Mutations in a minibinder designed against a Hymenobacter DUF4375 protein

The target was a DUF4375 domain-containing protein from Hymenobacter, and the sequence used may represent a single domain of it. The binding site comprised several helices and neighbouring loops, with aromatic and acidic side chains at the surface. The binder was a 75-residue minibinder. All structures and effects on binding described here came from computer prediction, not from experiment.

Target sequence: MTTCDLLTTYERTGQLNEQALAVLTDEEDESEAGLRLYHCYRQRPNITFARALLTTLSARYVQAYTQGGGATTEGLRLAGYLIALHGDVRDALLLWRTKQLSFDTACEFDIQLVAFAGIEQTLDYLQSVPDPDAAAAVDYLQRCQAAGDFDELAAYFSPDNLPYWI

Starting binder sequence: MDLDEFSREERKRIAKIFRAVKAAVRRGEEESIAEIRRSLGREDRFALEFLVEALEGNPNHERLVEVLRELLEEL

Predicted starting complex, target first:
């Protein structure tokens, strides 16, 4: 059983396999579970799966974090990366909200994931959304842009330059 | 103070220290903590101070804050 089964089981049943989810979120797992899912995903991309994965992992993360139960961000970052690969700027607010789940996600969920569609396109979209969270995202993104965070955005998403945490 | 008030390089350094100490604490490995201690310098004081202040009172990170305070004292 591998984390590739997350994708194939979801496509067959509409459900995320619980054992594979546990493997994906286990920081002591040395099986490269995230990298395996990434490679399978590149062969069979599925935005509905990636959004379902992020939603499920976020709910589990918040529950574990609230209870003091050793919550980890690896799965969240991976799911966000898979969503970002599709380039649909309408997911920017979802990814911003993921970054805001806790202090840990604020530190570890890269701002480049929020701006995946390109910084100008992302700002343009978020400015069109009548939501306080979108306004907060715009303010933060503009500060990061001025600091140079997006100067190498295309390299950040290159398959030849995978984030260290995949 | 919020993360967005730090420079890009300062934010990277804060995040790197946070991840390393969090991983070492979770694994319970004295050698991992000792390695982090050897990698820190006085220029990292700002990051340790920020992390202690930001995480103080967080039930997820009681042990992490204890370790961060020890690292800060030894700096």
């Amino acid at each position: 059983m591998t984390t590739c089964d997350l994708l194939t089981t979801y496509e067959r049943t509409g459900q995320l396999n619980e054992q594979a989810l546990a493997v994906l979120t286990d920081e002591e797992d040395e099986s490269e579970a995230g990298l395996r899912l990434y490679h399978c995903y590149r062969q069979r991309p599925n935005i509905t799966f990636a959004r379902a994965l992020l939603t499920t992992l976020s709910a589990r993360y918040v529950q574990a974090y609230t209870q003091g139960g050793g919550a980890t961000t690896e799965g969240l970052r991976l799911a966000g990366y898979l969503i970002a690969l599709h380039g649909d700027v309408r997911d920017a607010l979802l990814l911003w909200r993921t970054k805001q789940l806790s202090f840990d996600t604020a530190c570890e969920f890269d701002i480049q994931l929020v701006a995946f569609a390109g910084i100008e396109q992302t700002l343009d979209y978020l400015q069109s959304v009548p939501d306080p969270d979108a306004a907060a995202a715009v303010d933060y993104l503009q500060r990061c842009q001025a600091a140079g965070d997006f100067d190498e955005l295309a390299a950040y998403f290159s398959p030849d330059n995978l984030p260290y945490w995949i | 103070m919020d993360l967005d008030e730090f420079s890009r390089e300062e934010r990277k350094r804060i995040a790197k220290i946070f991840r390393a100490v969090k991983a070492a604490v979770r694994r319970g490995e004295e050698e991992s903590i000792a390695e982090i201690r050897r990698s820190l310098g006085r220029e990292d004081r700002f990051a340790l101070e920020f992390l202690v202040e930001a995480l103080e009172g967080n039930p997820n990170h009681e042990r992490l804050v204890e370790v961060l305070r020890e690292l800060l004292e030894e700096l």

In the starting model, the binder's first helix ran from target Gly148 and Asp149, past Asp104, Cys107 and Glu108, to Glu27. Its third helix lay against target Phe103, and the following loop reached Tyr65 and Asp104. Each variant was built on, and compared with, the current lead, meaning the best design up to that point. Mutations always refer to the binder.

The first variant carried Phe18→Val in the first helix, where the ring had rested against target Phe103, Asp104, Cys107 and Glu108. Predicted affinity was lower, and the starting design was kept. Valine reached only Glu108, and binder Arg8 lost its hydrogen bond to the target Gly148 backbone. The short, branched side chain probably could not span this patch.

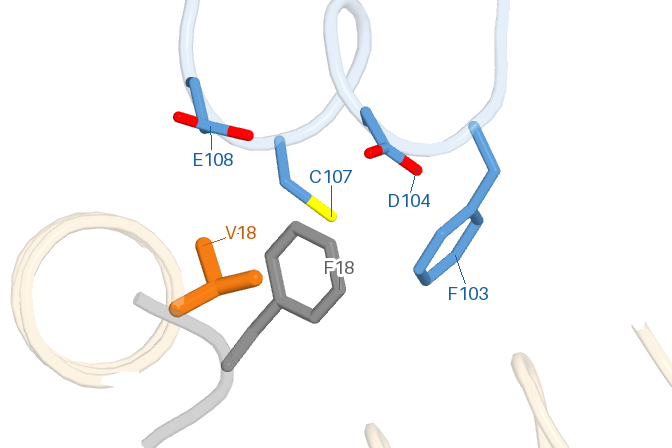
Phe18→Val beside target Phe103, Asp104, Cys107 and Glu108, with the old side chain gray, the new one orange and target residues blue. These views use one predicted model apiece and draw its polar contacts as dashes; a bond that most other predictions lack is treated as absent in the text.

Asp4→Val altered a residue in the N-terminal loop that lay against target Tyr140 and Arg143. This variant was predicted to bind better and became the current lead. Valine kept the same partners. Since the aspartate had formed no salt bridge with Arg143, a nonpolar group may simply have suited the tyrosine ring and the arginine's hydrocarbon stem better.

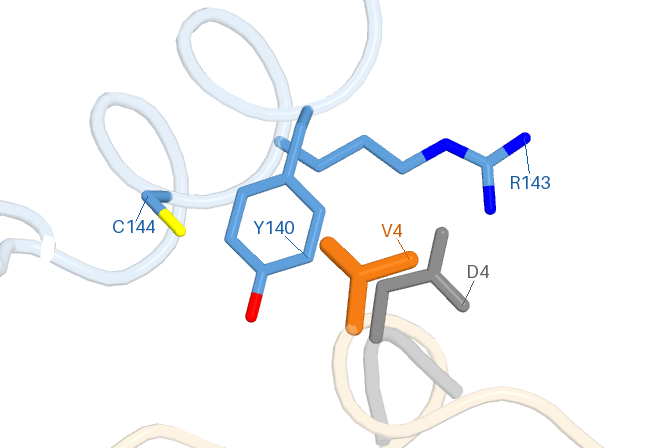
Asp4→Val with target Tyr140, Arg143 and Cys144.

Lys16→Glu reversed the charge of a first-helix residue that had no persistent contact with the target. The mutation was predicted to be harmless but brought no gain, and it was not retained. Glutamate likewise stayed clear of the target, which probably explained why the charge mattered so little.

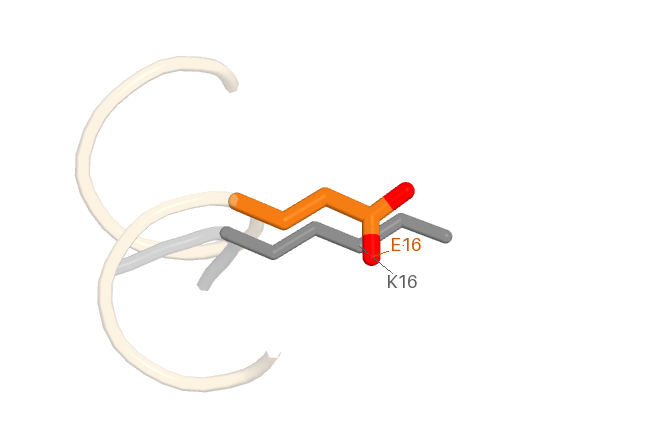
Lys16→Glu, with no target residue near enough to be drawn.

His61→Asn, in the loop after the third helix, replaced a hydrogen-bond partner of target Asp104. It was predicted to destabilize the complex and was discarded. Asparagine made no lasting contact, binder Asn58 lost its hydrogen bond to target Tyr65, Asn60 no longer packed on that ring, and the Arg8 bond to Gly148 disappeared. The histidine thus appeared to help position the whole loop.

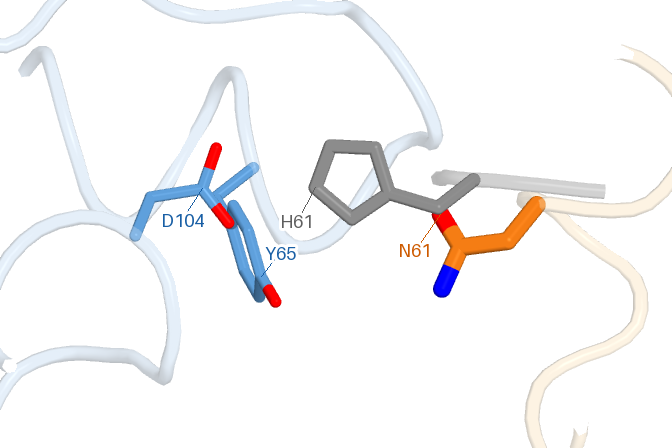
His61→Asn with target Tyr65 and Asp104.

Arg19→Asn changed a first-helix residue that leaned on target Glu108 and hydrogen-bonded to Tyr164. The variant scored below the current lead in the prediction. Asn19 still touched Glu108 and bonded to it through its own backbone, but the Tyr164 bond was gone, as was the Arg8 bond to Gly148. A short polar side chain may have been a poor match for this spot.

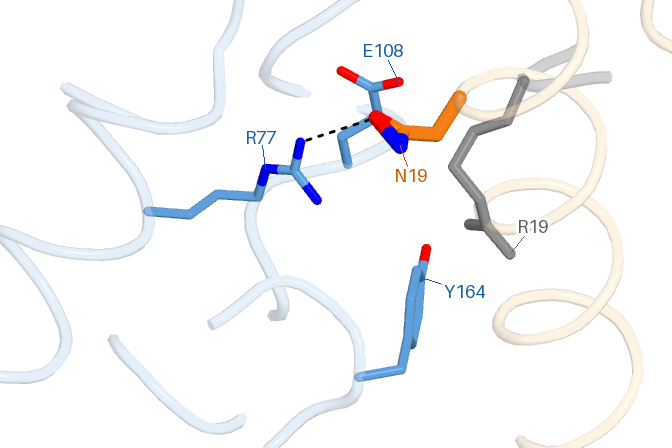
Arg19→Asn with target Arg77, Glu108 and Tyr164.

Leu3→Tyr put an aromatic ring in the N-terminal loop, where leucine had touched target Ala106 and Cys107. Predicted affinity was essentially unchanged, so leucine stayed. Tyrosine contacted only Cys107, while binder Phe18 lost touch with that cysteine. These contacts seemed to carry little weight.

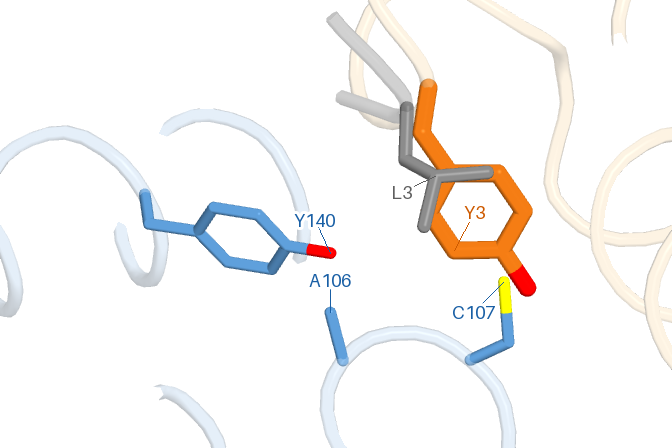
Leu3→Tyr with target Ala106, Cys107 and Tyr140.

Lys22→Tyr replaced a first-helix lysine that formed salt bridges with target Asp104 and Glu108. The mutation was predicted to be harmful, and the lead stood. Tyrosine only grazed Gly70, Ala71 and Asp104. The likely cause was the removal of a positive charge between neighbouring carboxylates, a role that a neutral ring could not fill.

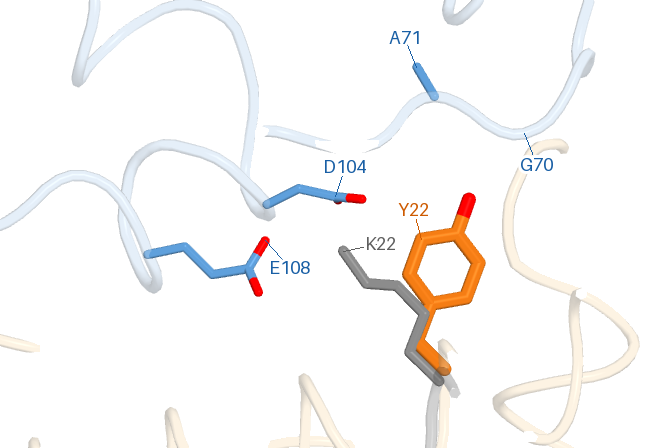
Lys22→Tyr with target Gly70, Ala71, Asp104 and Glu108.

The next variant combined Val4→Tyr, Arg11→Lys and Asn60→Phe. Val4 had lain against target Tyr140 and Arg143, and Arg11 had paired with Asp149. Asn60 had touched Tyr65 and Gly68 while hydrogen-bonding to the Tyr65 backbone. The combination was predicted to bind far worse and was dropped. Tyr4 and Lys11 preserved their predecessors' contacts, whereas Phe60 lay against Tyr65 and Thr66, without the hydrogen bond or the Gly68 contact. Arg8 also lost its bond to Gly148. Position 60 was a plausible contributor, but the effects could not be separated.

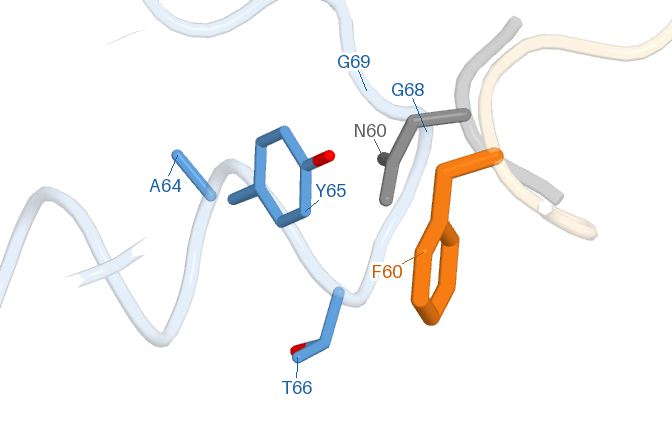
Asn60→Phe with target Ala64, Tyr65, Thr66, Gly68 and Gly69.

Asn60→Leu changed that loop asparagine alone, again at its contact with target Tyr65 and Gly68. Predicted affinity was lower than for the current lead, which remained in place. Leucine touched only Tyr65 and could not hydrogen-bond through its side chain. Like the phenylalanine result, this suggested that a small polar residue fitted the glycine-rich target loop better than a hydrophobic one.

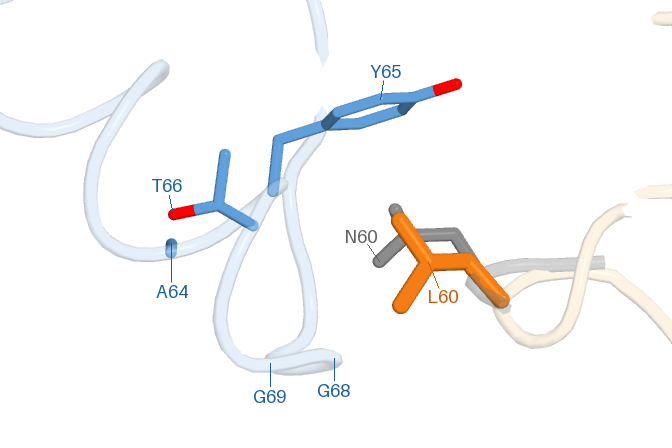
Asn60→Leu with target Ala64, Tyr65, Thr66, Gly68 and Gly69.

Arg19→Val returned to the arginine that touched target Glu108 and bonded to Tyr164. In the prediction, this variant scored level with the current lead, and it was not adopted. Valine contacted Glu108 alone. The Tyr164 hydrogen bond therefore seemed dispensable, and the earlier penalty for asparagine more likely reflected its polarity or the accompanying loss at Arg8.

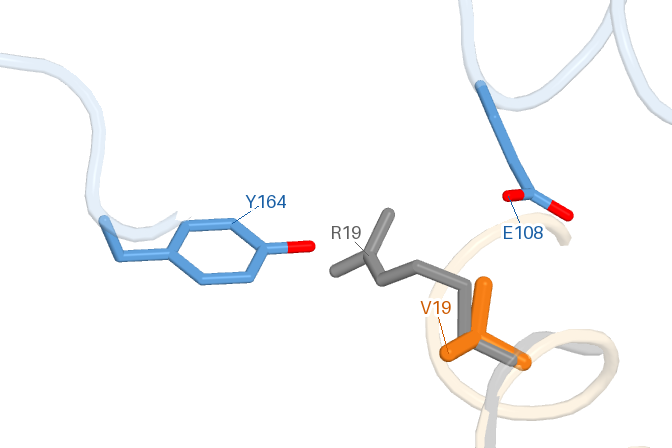
Arg19→Val with target Glu108 and Tyr164.

Glu5→Met, Arg26→Thr and His61→Asp were introduced together. Glu5 had only brushed target Arg143, Arg26 had formed a salt bridge with Glu27, and His61 had bonded to Asp104. Predicted affinity was far lower, and the variant was set aside. The model could not place the binder reliably, so no new contacts could be assigned. Removing a positive charge and adding a carboxylate near Asp104 could both have been unfavorable on this acidic surface, though neither was tested alone.

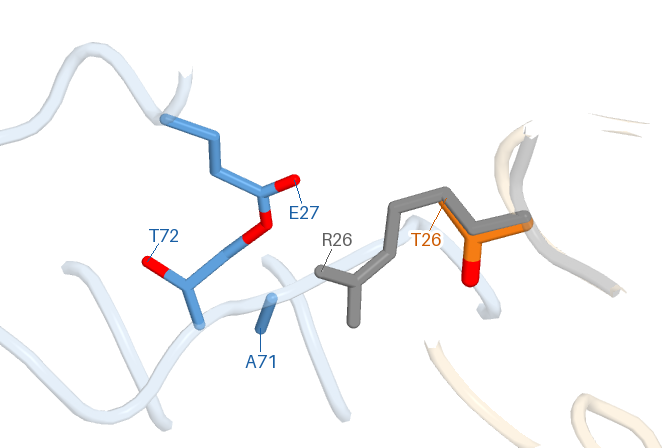
Arg26→Thr with target Glu27, Ala71 and Thr72, shown with the variant superimposed on the earlier design's pose.

Another variant joined Val4→Leu, Arg11→Ser and Phe18→Thr. In the current lead, Val4 touched target Tyr140 and Arg143, Arg11 paired with Asp149, and Phe18 covered Phe103, Asp104 and Cys107. This set was predicted to destabilize the complex severely and was not carried forward. The binder's placement was too uncertain to interpret. Serine could not have kept the salt bridge, and threonine resembled the short valine tried at position 18, but no single mutation could be blamed.

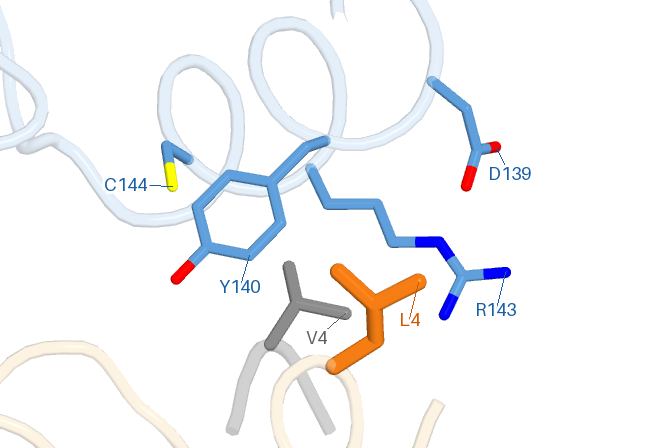
Val4→Leu with target Asp139, Tyr140, Arg143 and Cys144, shown with the variant superimposed on the earlier design's pose.

Phe18→Met, Arg19→Ile and Ala54→Gly were then combined. Phe18 had covered target Phe103, Asp104 and Cys107, Arg19 had engaged Glu108 and Tyr164, and Ala54 in the third helix had rested on Phe103. The variant was predicted to bind better and became the current lead. Met18 lay against Asp104 and Glu108, Ile19 nestled among Arg77, Glu108, Tyr164 and Trp165, and Gly54 made only faint contact with Phe103. Binder Ile14 gained contact with target Cys107, Lys16 with Tyr164 and Arg26 with Thr72, while Leu3 left Ala106 and Cys107. Broader nonpolar packing near the target's C-terminal aromatic residues was a plausible explanation, although no mutation in the set was isolated.

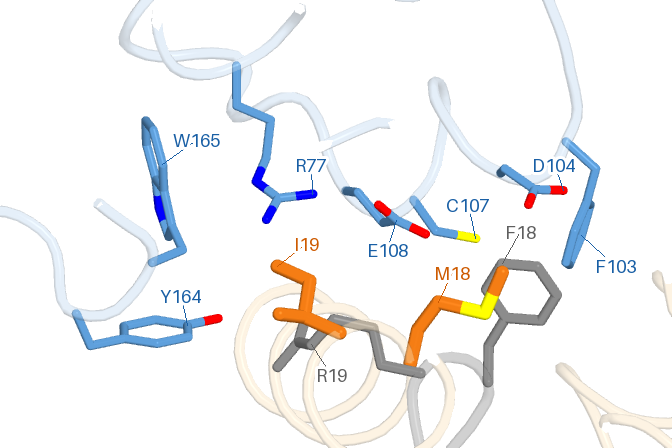
Arg19→Ile and Phe18→Met with target Arg77, Phe103, Asp104, Cys107, Glu108, Tyr164 and Trp165.

Arg8→Lys, Arg11→Asp and Gly54→Asn formed a further variant. Arg8 had bonded to the target Gly148 backbone and touched Asp149, Arg11 had paired with Asp149, and Gly54 had skimmed Phe103. Together the mutations were predicted to be very harmful, and the lead was retained. Lys8 only glanced off Gln112, Asp149 and Glu152, and Asp11 brought a negative charge close to Asp149. Asn54 packed against Phe103 and Met18 gained Phe103 and Cys107, but Ile19 lost Tyr164 and Trp165, and Ile14 lost Cys107. Charge repulsion and the missing Arg8 bond probably contributed, in unknown proportions.

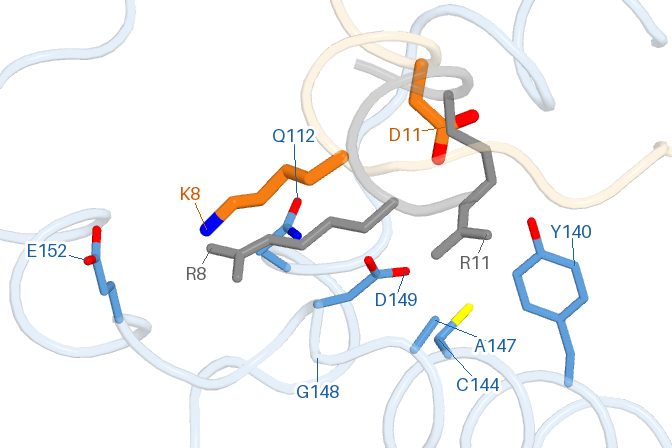
Arg8→Lys and Arg11→Asp with target Gln112, Tyr140, Cys144, Ala147, Gly148, Asp149 and Glu152.

Lys16→Phe revisited a lysine that now lay against target Tyr164. Predicted affinity was about the same, and lysine was kept. Phenylalanine touched the same tyrosine, suggesting that its ring offered no advantage over the lysine's hydrocarbon stem.

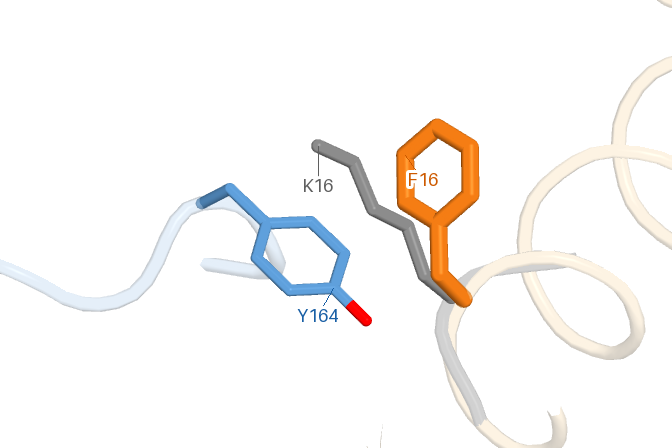
Lys16→Phe with target Tyr164.

The best design overall carried Asp4→Val, Phe18→Met, Arg19→Ile and Ala54→Gly. It was predicted to bind far better than the starting design, and its interface was modelled with confidence.

Final binder sequence: MDLVEFSREERKRIAKIMIAVKAAVRRGEEESIAEIRRSLGREDRFALEFLVEGLEGNPNHERLVEVLRELLEEL

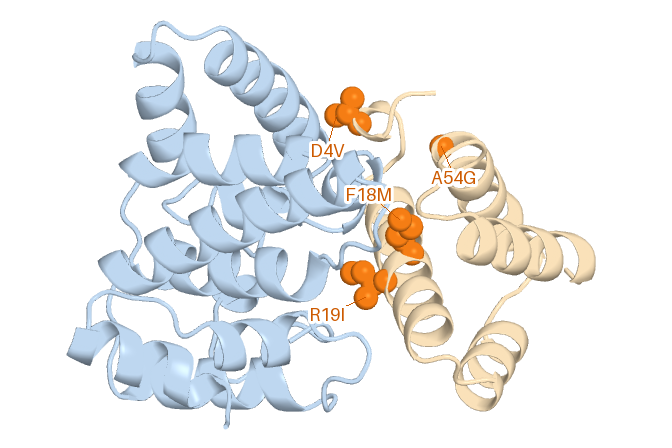
The final complex, with the target pale blue, the binder pale orange and side chains that differ from the start shown as orange spheres.

Overall, the predictions favored positive binder residues opposite the target's acids: Lys22 at Asp104 and Glu108, Arg11 at Asp149, and Arg8 at Asp149 and the Gly148 backbone. Binder Arg26 also paired with an acid, Glu74 in the final model, but was never mutated alone. Nonpolar packing was favored at position 4, with valine against target Tyr140 and Arg143, and the best design placed a long side chain at 18 and isoleucine at 19, the latter against target Tyr164 and Trp165. Binder Phe50, Leu51 and Leu55 covered target Phe103, although their importance went untested. In the following loop, the predictions favored polar residues, with His61 bonded to target Asp104 and Asn60 beside Tyr65 and Gly68; the untested Asn58 bonded to Tyr65. Positions 3 and 16 tolerated the substitutions tried. The models argued against short side chains at 18, asparagine at 19 or 61, hydrophobic residues at 60, loss of the charge at 22 and, on the weaker evidence of combined mutations, acidic residues facing target Asp104 or Asp149.